# Fitting a nanobody to a mixed acidic and apolar surface on a Lysobacter response regulator

A surface that mixes carboxylates with apolar side chains poses a chemical problem: a binder must cover the apolar groups without leaving neighbouring charges stripped of water and unpaired. The site considered here, on a response regulator from Lysobacter, spreads such a mixture across helices, strands and loops. All structures and binding effects described below are computed, not measured.

Target sequence: MRLLIVEDELPLAEVMAAGLEASGYHVWHTDNVSHAIALADEHRFDCAVLDVELGQQSGCEVADHLVAIKLPFFFATGAGDGAIPARLAAYSVLAKPFTLAKLVSFIERIATPQ

Starting nanobody sequence: QVQLVESGGGLVQAGGSLRLSCAASGLTVSYANLGWFRQAPGKEREFVAAIDAFGSTYYADSVKGRFTISRDNSKNTQYLQMNSLKPEDTAVYYCAATYRYSRGREEDYDYWGQGTQVTVSS

Folding the sequences together gives this model.
Amino acid sequence: MRLLIVEDELPLAEVMAAGLEASGYHVWHTDNVSHAIALADEHRFDCAVLDVELGQQSGCEVADHLVAIKLPFFFATGAGDGAIPARLAAYSVLAKPFTLAKLVSFIERIATPQ
Amino acid sequence: QVQLVESGGGLVQAGGSLRLSCAASGLTVSYANLGWFRQAPGKEREFVAAIDAFGSTYYADSVKGRFTISRDNSKNTQYLQMNSLKPEDTAVYYCAATYRYSRGREEDYDYWGQGTQVTVSS
């Protein structure tokens, strides 16, 4: 299963990528909107995990693109993250902090295997 | 299109040093997981060194302490500094890259250079 992780907190991103790879997933990571969109266009992913806050950018911009290409995703958000706009309110949200087991359970529920 | 171009190979005496360079285009080195592999005549290609997108480095036991992988994001280039070279280091050296999280497993790398010959004479 091929996963895209869009997360700007690099220590968290490293723990997510390492843990998911050890769990048998194949993980791509980036920390910004433009590269996330490029990766989503270049590769076939089964699921993406999007941070809402990407520095001064929003993961909701990535989400808009993923909706357009029909790539399943969910948000990973922390306290104090900006609101998810109404157009995206129907998509699942995993609250930070989370365990690897909880992250995997969300991925398995939401992913569409290719 | 992604291209990786190795340079810096050549002939060197045992105990000497070389620095290999791998210039990337169509791929951004600062986001990438990078690696070096080598293949000696009649042998399978083997892992040498890796640096992941998070800055962690990994080395084959045979080169640990002698080789250093690094990158220069401003030049979009990765390097392999090879010190204390031995005749058994003689091989074609390949740089590799991927945006997939990798710790140096050959199958994880999507993009490969053409290779550069390193020959260490006794």

Numbering is sequential along each chain and follows no antibody scheme. In the starting model, Tyr31 of the binder's CDR1 loop meets target Asn32 and His35. In CDR2, Phe54 lies against target Leu10, Ala13, Glu14 and His29, with binder Asp52 and Ser56 also near that glutamate. CDR3 contributes Tyr99, Arg100, Tyr101 and Arg105. Each candidate is made from, and compared with, the best design so far, called the parent.

## Alanine 53 to tyrosine

With alanine 53 changed to tyrosine, the binder is predicted to hold the target about as firmly as before. Alanine has no persistent contact, whereas the tyrosine rests against target Leu10 and His29 and hydrogen-bonds to Asp31. These additions bring no evident benefit, perhaps because desolvation offsets them, and the parent stays.

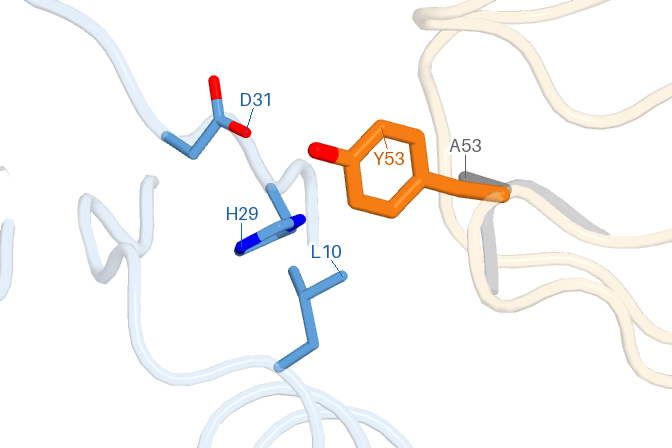
Alanine 53 to tyrosine beside target Leu10, His29 and Asp31, with the old side chain gray, the new one orange and target residues blue. Only one of the repeated predictions is pictured each time, with dashes for its possible hydrogen bonds; the text follows the consensus of the predictions, so the two can differ.

## Arginine 105 to glutamate

The candidate carrying arginine 105 to glutamate shows essentially no change in computed affinity. The arginine's salt bridge to target Glu21 disappears, and the glutamate finds no lasting partner. The bridge therefore seems to be worth little here, as is common for ion pairs that compete with water. The mutation is not retained.

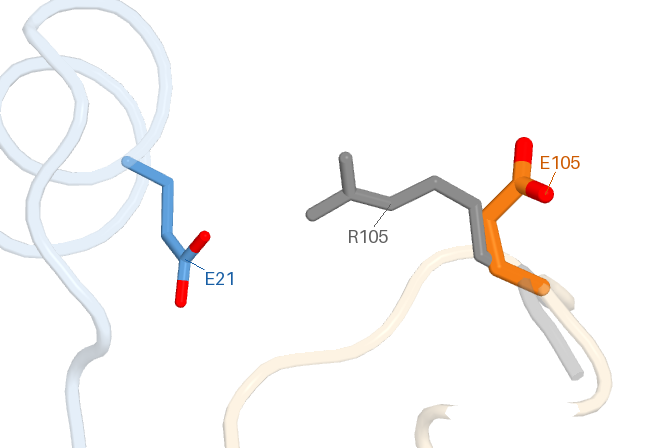
Arginine 105 to glutamate, shown with target Glu21.

## Aspartate 110 to alanine and tyrosine 111 to leucine

Aspartate 110 to alanine with tyrosine 111 to leucine gives a worse predicted binder. Binder Asp110 only grazes target His43, and neither Tyr111 nor the replacements engage the target steadily. Binder Phe54 even gains contact with target Ala17, so the contacts do not explain the loss. The parent stays.

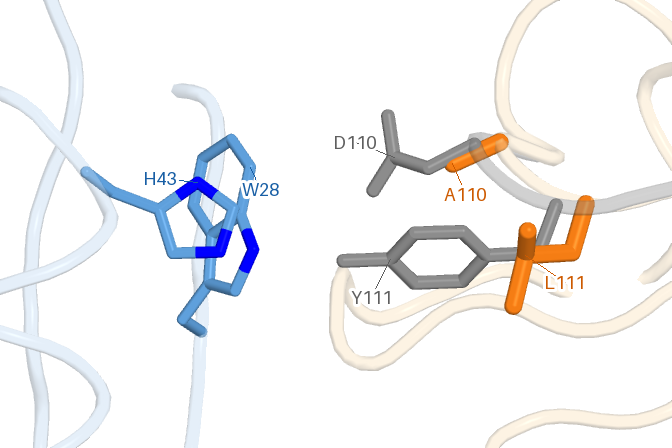
Aspartate 110 to alanine and tyrosine 111 to leucine, with target Trp28 and His43.

## Tyrosine 99 to phenylalanine and tyrosine 101 to methionine

As a result of tyrosine 99 to phenylalanine and tyrosine 101 to methionine, much predicted affinity is lost. In the parent, Tyr99 covers target His35 and Leu39, while Tyr101 lies over target Ala17, Ala18 and Glu21 and pairs its backbone with Val27. The candidate cannot be placed reliably and is dropped. The missing hydroxyl at 99, the missing ring at 101, or both may be responsible.

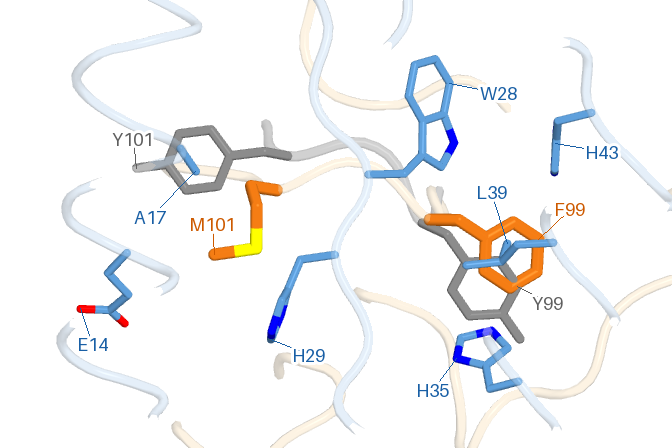
Tyrosine 99 to phenylalanine and tyrosine 101 to methionine, with target residues including Ala17, His35 and Leu39.

## Tyrosine 31 to leucine and aspartate 108 to tyrosine

The modelled effect of tyrosine 31 to leucine and aspartate 108 to tyrosine on binding is positive. Leucine keeps the contact with target His35 but gives up the hydrogen bond to Asn32. Binder Tyr108 brushes target Glu21 and His26, where aspartate had no steady partner. Elsewhere, binder Phe54 reaches target Ala17, and binder Arg100 loses its salt bridge to target Glu21. Removing a negative charge near an acidic surface may help, although neither mutation is isolated. Both pass into the new parent.

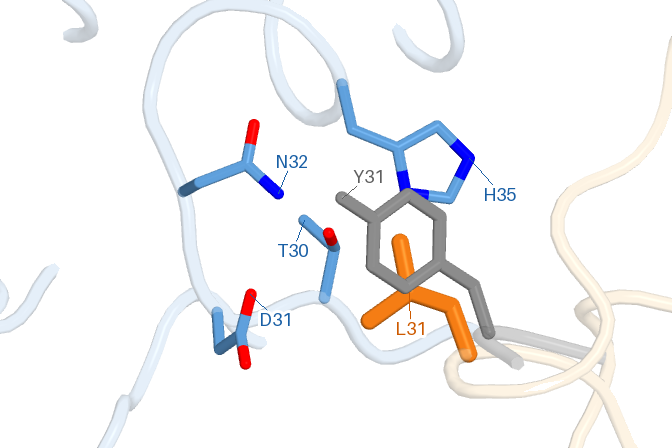
Tyrosine 31 to leucine, with target Thr30, Asp31, Asn32 and His35.

## Leucine 31 to tyrosine and phenylalanine 54 to arginine

With leucine 31 to tyrosine and phenylalanine 54 to arginine, the binder is expected to hold the target far less firmly. The parent's Leu31 meets target His35, and its Phe54 covers target Leu10, Ala13, Glu14, Ala17 and His29. The candidate has no dependable binding geometry and is discarded. Since the starting design accommodates Tyr31, placing a charge on the largely apolar patch is the likelier cause.

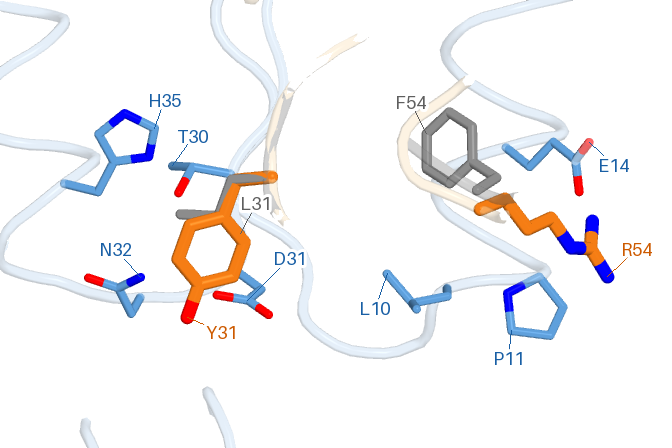
Leucine 31 to tyrosine and phenylalanine 54 to arginine, laid onto the parent's pose near target Leu10, Glu14 and His35.

## Arginine 100 to serine and tyrosine 101 to asparagine

The candidate combining arginine 100 to serine and tyrosine 101 to asparagine shows a large loss in computed affinity. The parent's Arg100 lies along target His26 and Trp28, hydrogen-bonding to the histidine, while its Tyr101 spans the target's Ala17 helix and Val27 strand. Short polar side chains probably cannot cover these surfaces, though no trustworthy complex emerges to show it. Neither mutation is kept.

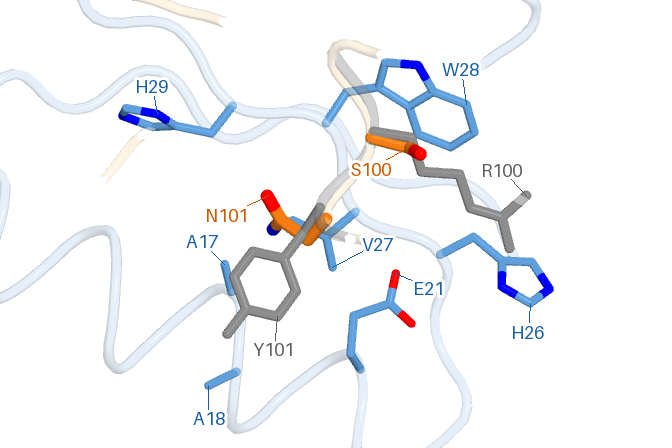
Arginine 100 to serine and tyrosine 101 to asparagine, laid onto the parent's pose near target Ala17, His26, Val27 and Trp28.

## Phenylalanine 54 to lysine and tyrosine 101 to phenylalanine

Phenylalanine 54 to lysine with tyrosine 101 to phenylalanine makes a far worse binder in the prediction. Its placement is uncertain, and the parent stays. Lysine substitutes a flexible cation for the ring against target Leu10 and Ala13, whereas phenylalanine preserves a ring suited to target Ala17 and Ala18. The lysine is the more drastic change, but the two effects are not separated.

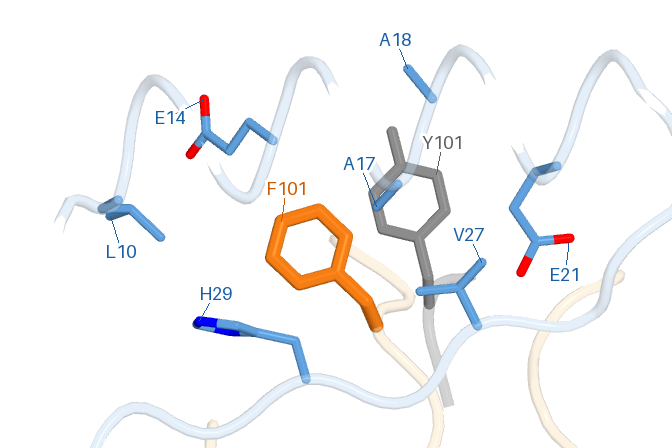
Tyrosine 101 to phenylalanine, with target residues including Ala17, Ala18, Glu21 and Val27.

## Aspartate 52 to arginine and tyrosine 99 to lysine

Following aspartate 52 to arginine and tyrosine 99 to lysine, predicted affinity falls sharply. Binder Asp52 sits near the like charge of target Glu14, so reversal could in principle relieve repulsion. Any such benefit may be overwhelmed by arginine's bulk or by losing the ring against target His35 and Leu39. The bound arrangement is unresolved, and the pair is dropped.

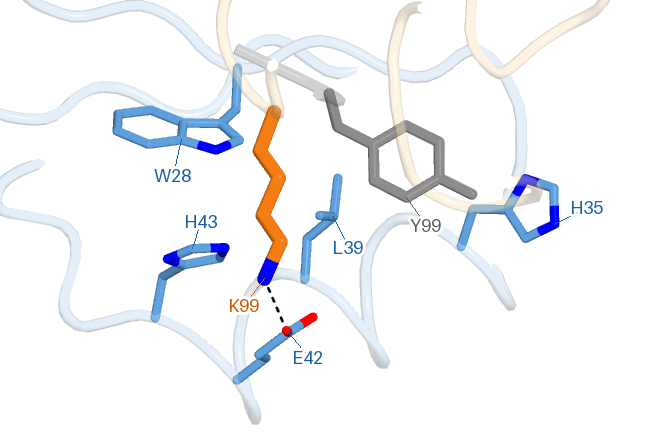
Tyrosine 99 to lysine, with target Trp28, His35, Leu39, Glu42 and His43.

## Tyrosine 99 to asparagine and arginine 100 to phenylalanine

The computed effect of tyrosine 99 to asparagine and arginine 100 to phenylalanine on binding is strongly negative. No reliable complex results, and the parent stays. Asparagine presumably covers target His35 and Leu39 poorly, and a phenyl ring cannot reproduce arginine's hydrogen bond to target His26. Either could account for the loss.

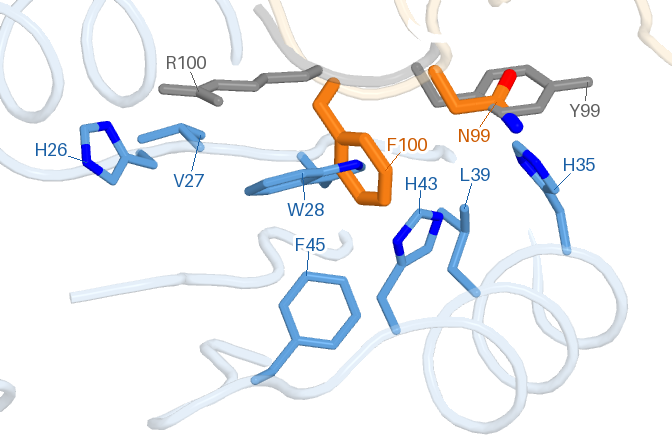
Tyrosine 99 to asparagine and arginine 100 to phenylalanine, laid onto the parent's pose near target His26, Trp28, His35 and Leu39.

## Serine 56 to aspartate

With serine 56 changed to aspartate, the binder is predicted to grip the target much more weakly. Serine hydrogen-bonds to target Glu14, and aspartate would replace that donor with a repelling carboxylate, where binder Asp52 already lies close. This crowding of charge plausibly explains why the candidate finds no settled position. It is discarded.

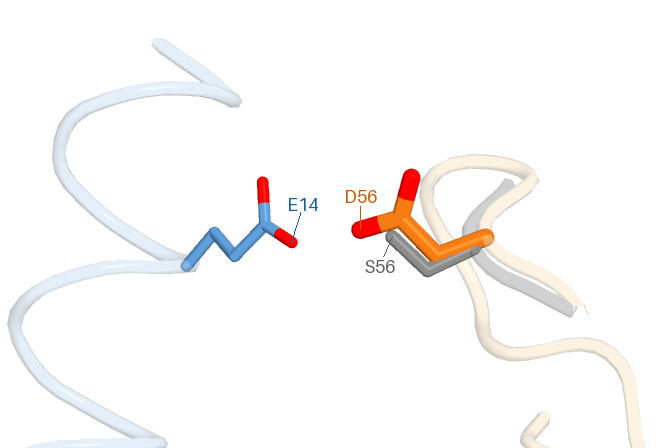
Serine 56 to aspartate, laid onto the parent's pose beside target Glu14.

## Tyrosine 99 to glycine

The candidate bearing tyrosine 99 to glycine suffers a large loss in modelled affinity. Glycine leaves nothing to lay against target His35 and Leu39 and may also loosen CDR3, and the complex is no longer well defined. As a single mutation, it indicates that this side chain matters in itself. Tyrosine is retained.

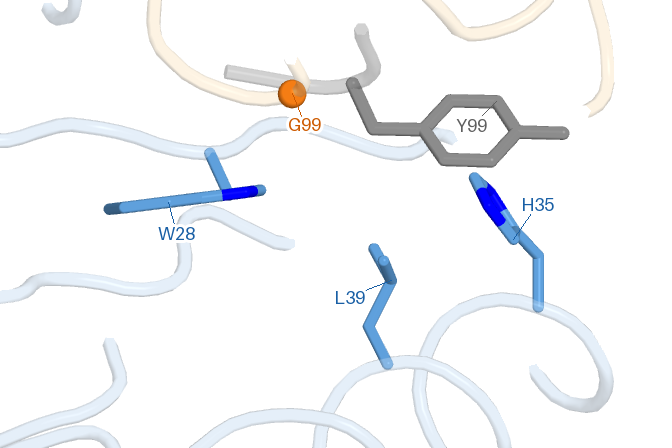
Tyrosine 99 to glycine, with target Trp28, His35 and Leu39.

## Leucine 31 to arginine and phenylalanine 54 to tryptophan

Leucine 31 to arginine with phenylalanine 54 to tryptophan yields a much poorer predicted binder. Arginine would bring charge to the leucine's contact with target His35, and tryptophan may be too large for the phenylalanine's place by target Leu10 and His29. Without a dependable structure or separate mutations, neither explanation is established. The parent stays.

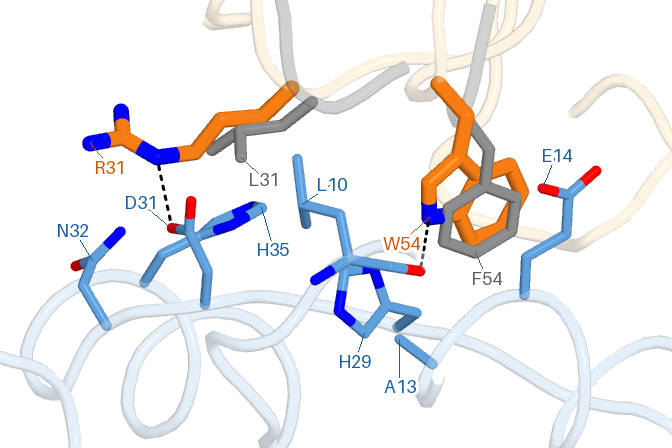
Leucine 31 to arginine and phenylalanine 54 to tryptophan, with target residues including Leu10, His29 and His35.

## Serine 56 to glutamate and arginine 100 to tyrosine

As a result of serine 56 to glutamate and arginine 100 to tyrosine, computed affinity drops steeply. The candidate cannot be positioned with confidence and is set aside. Glutamate probably repels target Glu14 where serine bonds to it, echoing the aspartate result. Losing arginine's contacts with target His26 and Trp28 may add to the cost.

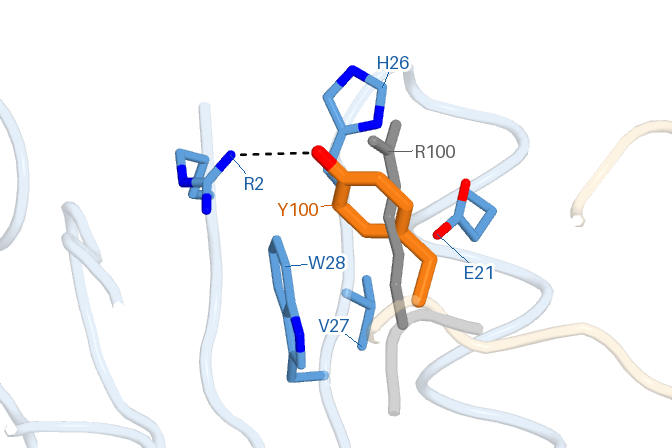
Arginine 100 to tyrosine, with target residues including Glu21, His26 and Trp28.

## Asparagine 33 to aspartate and alanine 53 to tyrosine

The predicted effect of asparagine 33 to aspartate and alanine 53 to tyrosine on binding is strongly positive. Neither original residue has a steady contact. Now binder Asp33 hydrogen-bonds to target His29, and binder Tyr53 rests against that histidine and target Leu10. Binder Leu31 and Tyr99 also gain backbone hydrogen bonds with the histidine, while binder Tyr101 loses its packing against target Val27 but keeps their backbone bond.

Because Tyr53 alone is neutral in an earlier parent, the gain probably depends on Asp33, alone or in combination. A carboxylate accepting a bond from the imidazole may seat the loops more closely on the target strand. This candidate becomes the parent.

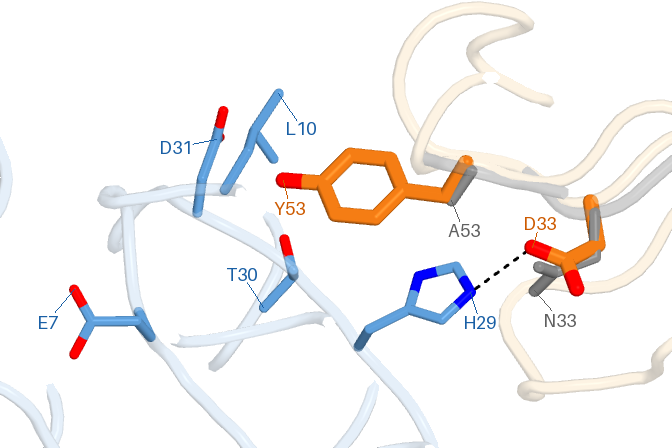
Asparagine 33 to aspartate and alanine 53 to tyrosine, with target residues including Leu10, His29 and Asp31.

## Phenylalanine 54 to glutamine

With phenylalanine 54 changed to glutamine, the binder is expected to hold the target far less firmly. A polar amide replaces the ring covering target Leu10, Ala13, Glu14, Ala17 and His29, and no convincing placement remains. This single mutation suggests that burial of the apolar patch is central even in the improved parent, which is kept.

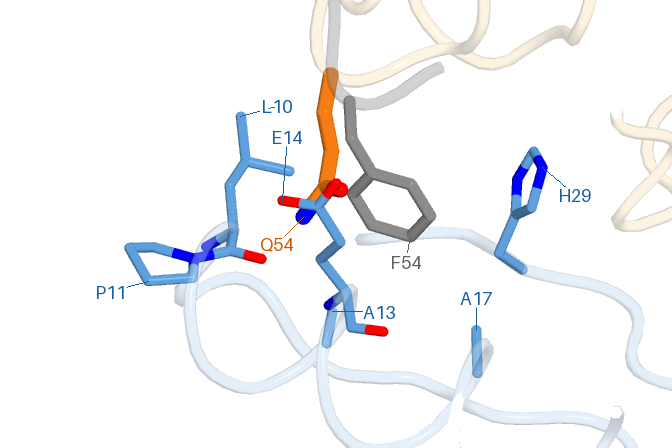
Phenylalanine 54 to glutamine, laid onto the parent's pose near target Leu10, Ala13, Glu14, Ala17 and His29.

## Serine 30 to arginine

The candidate carrying serine 30 to arginine shows a gain in predicted affinity. Serine has no persistent partner, whereas arginine forms a salt bridge with target Asp31, to which binder Tyr53 now also hydrogen-bonds. The long cation appears to reach an available carboxylate without displacing existing contacts. The mutation is carried forward.

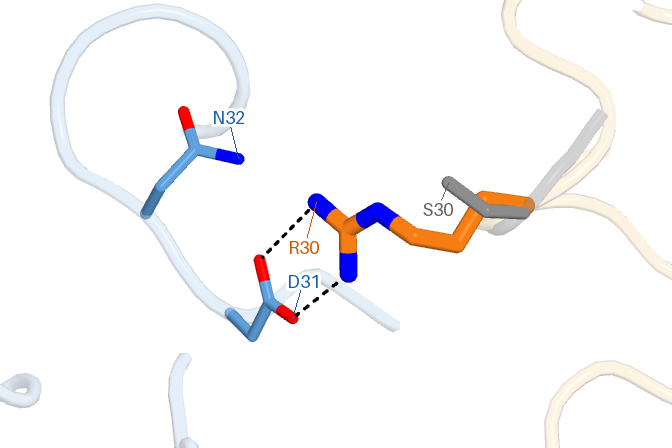
Serine 30 to arginine, with target Asp31 and Asn32.

## Serine 56 to alanine and tyrosine 101 to phenylalanine

Serine 56 to alanine with tyrosine 101 to phenylalanine produces a worse modelled binder. Each mutation removes a hydroxyl. Alanine trades the hydrogen bond to target Glu14 for a glancing contact, while phenylalanine preserves the contacts with target Ala17, Ala18, Glu21 and Val27. The serine's lost bond is thus the likelier cause, though it is not isolated. The parent stays.

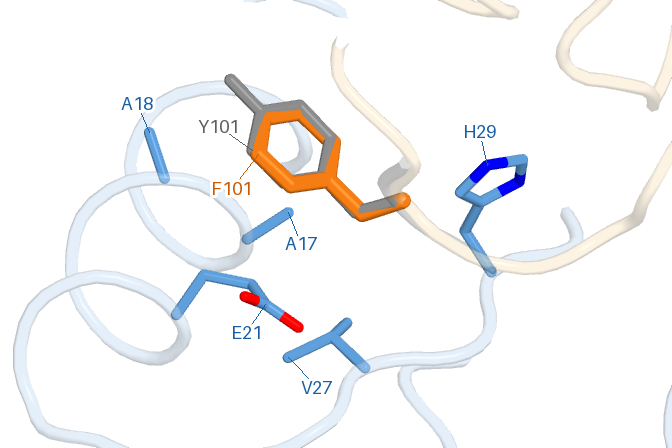
Tyrosine 101 to phenylalanine, with target Ala17, Ala18, Glu21, Val27 and His29.

## The resulting design and what the target asks of a binder

The best design combines serine 30 to arginine, tyrosine 31 to leucine, asparagine 33 to aspartate, alanine 53 to tyrosine and aspartate 108 to tyrosine. It is predicted to bind far better than the starting nanobody, through a confidently modelled interface.

Final nanobody sequence: QVQLVESGGGLVQAGGSLRLSCAASGLTVRLADLGWFRQAPGKEREFVAAIDYFGSTYYADSVKGRFTISRDNSKNTQYLQMNSLKPEDTAVYYCAATYRYSRGREEYYDYWGQGTQVTVSS

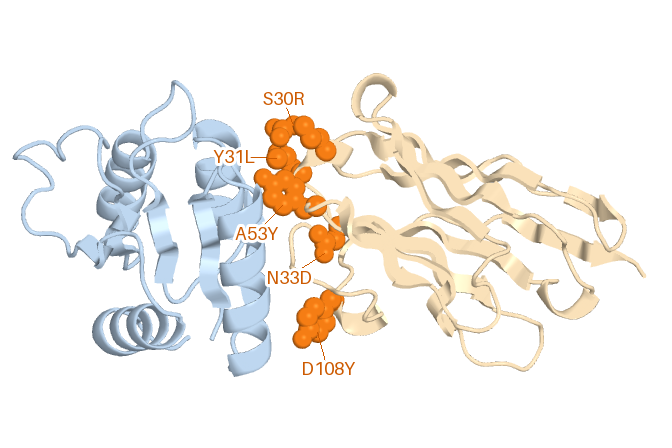
The whole final complex, with the target pale blue, the binder pale orange and side chains that differ from the start as orange spheres.

The predictions favor an aromatic core, with binder Phe54 on the target patch around Leu10 and Ala13, and binder Tyr99 against target His35 and Leu39. They also support keeping binder Arg100 along target His26 and Trp28, and a ring at binder position 101 over target Ala17 and Ala18, although that evidence comes only from paired mutations.

Around this core, they favor matched polar partners: binder Asp33 together with Tyr53 at target His29, binder Arg30 at target Asp31, and a small donor such as binder Ser56 at target Glu14. Binder Leu31 and Tyr108 are favored as a pair, while the salt bridge from binder Arg105 appears dispensable in the starting design.

The predictions disfavor polar or charged residues at binder position 54, loss of the ring at 99 and carboxylates at 56. Although the site is acidic, the placement of a charge appears to matter more than its sign.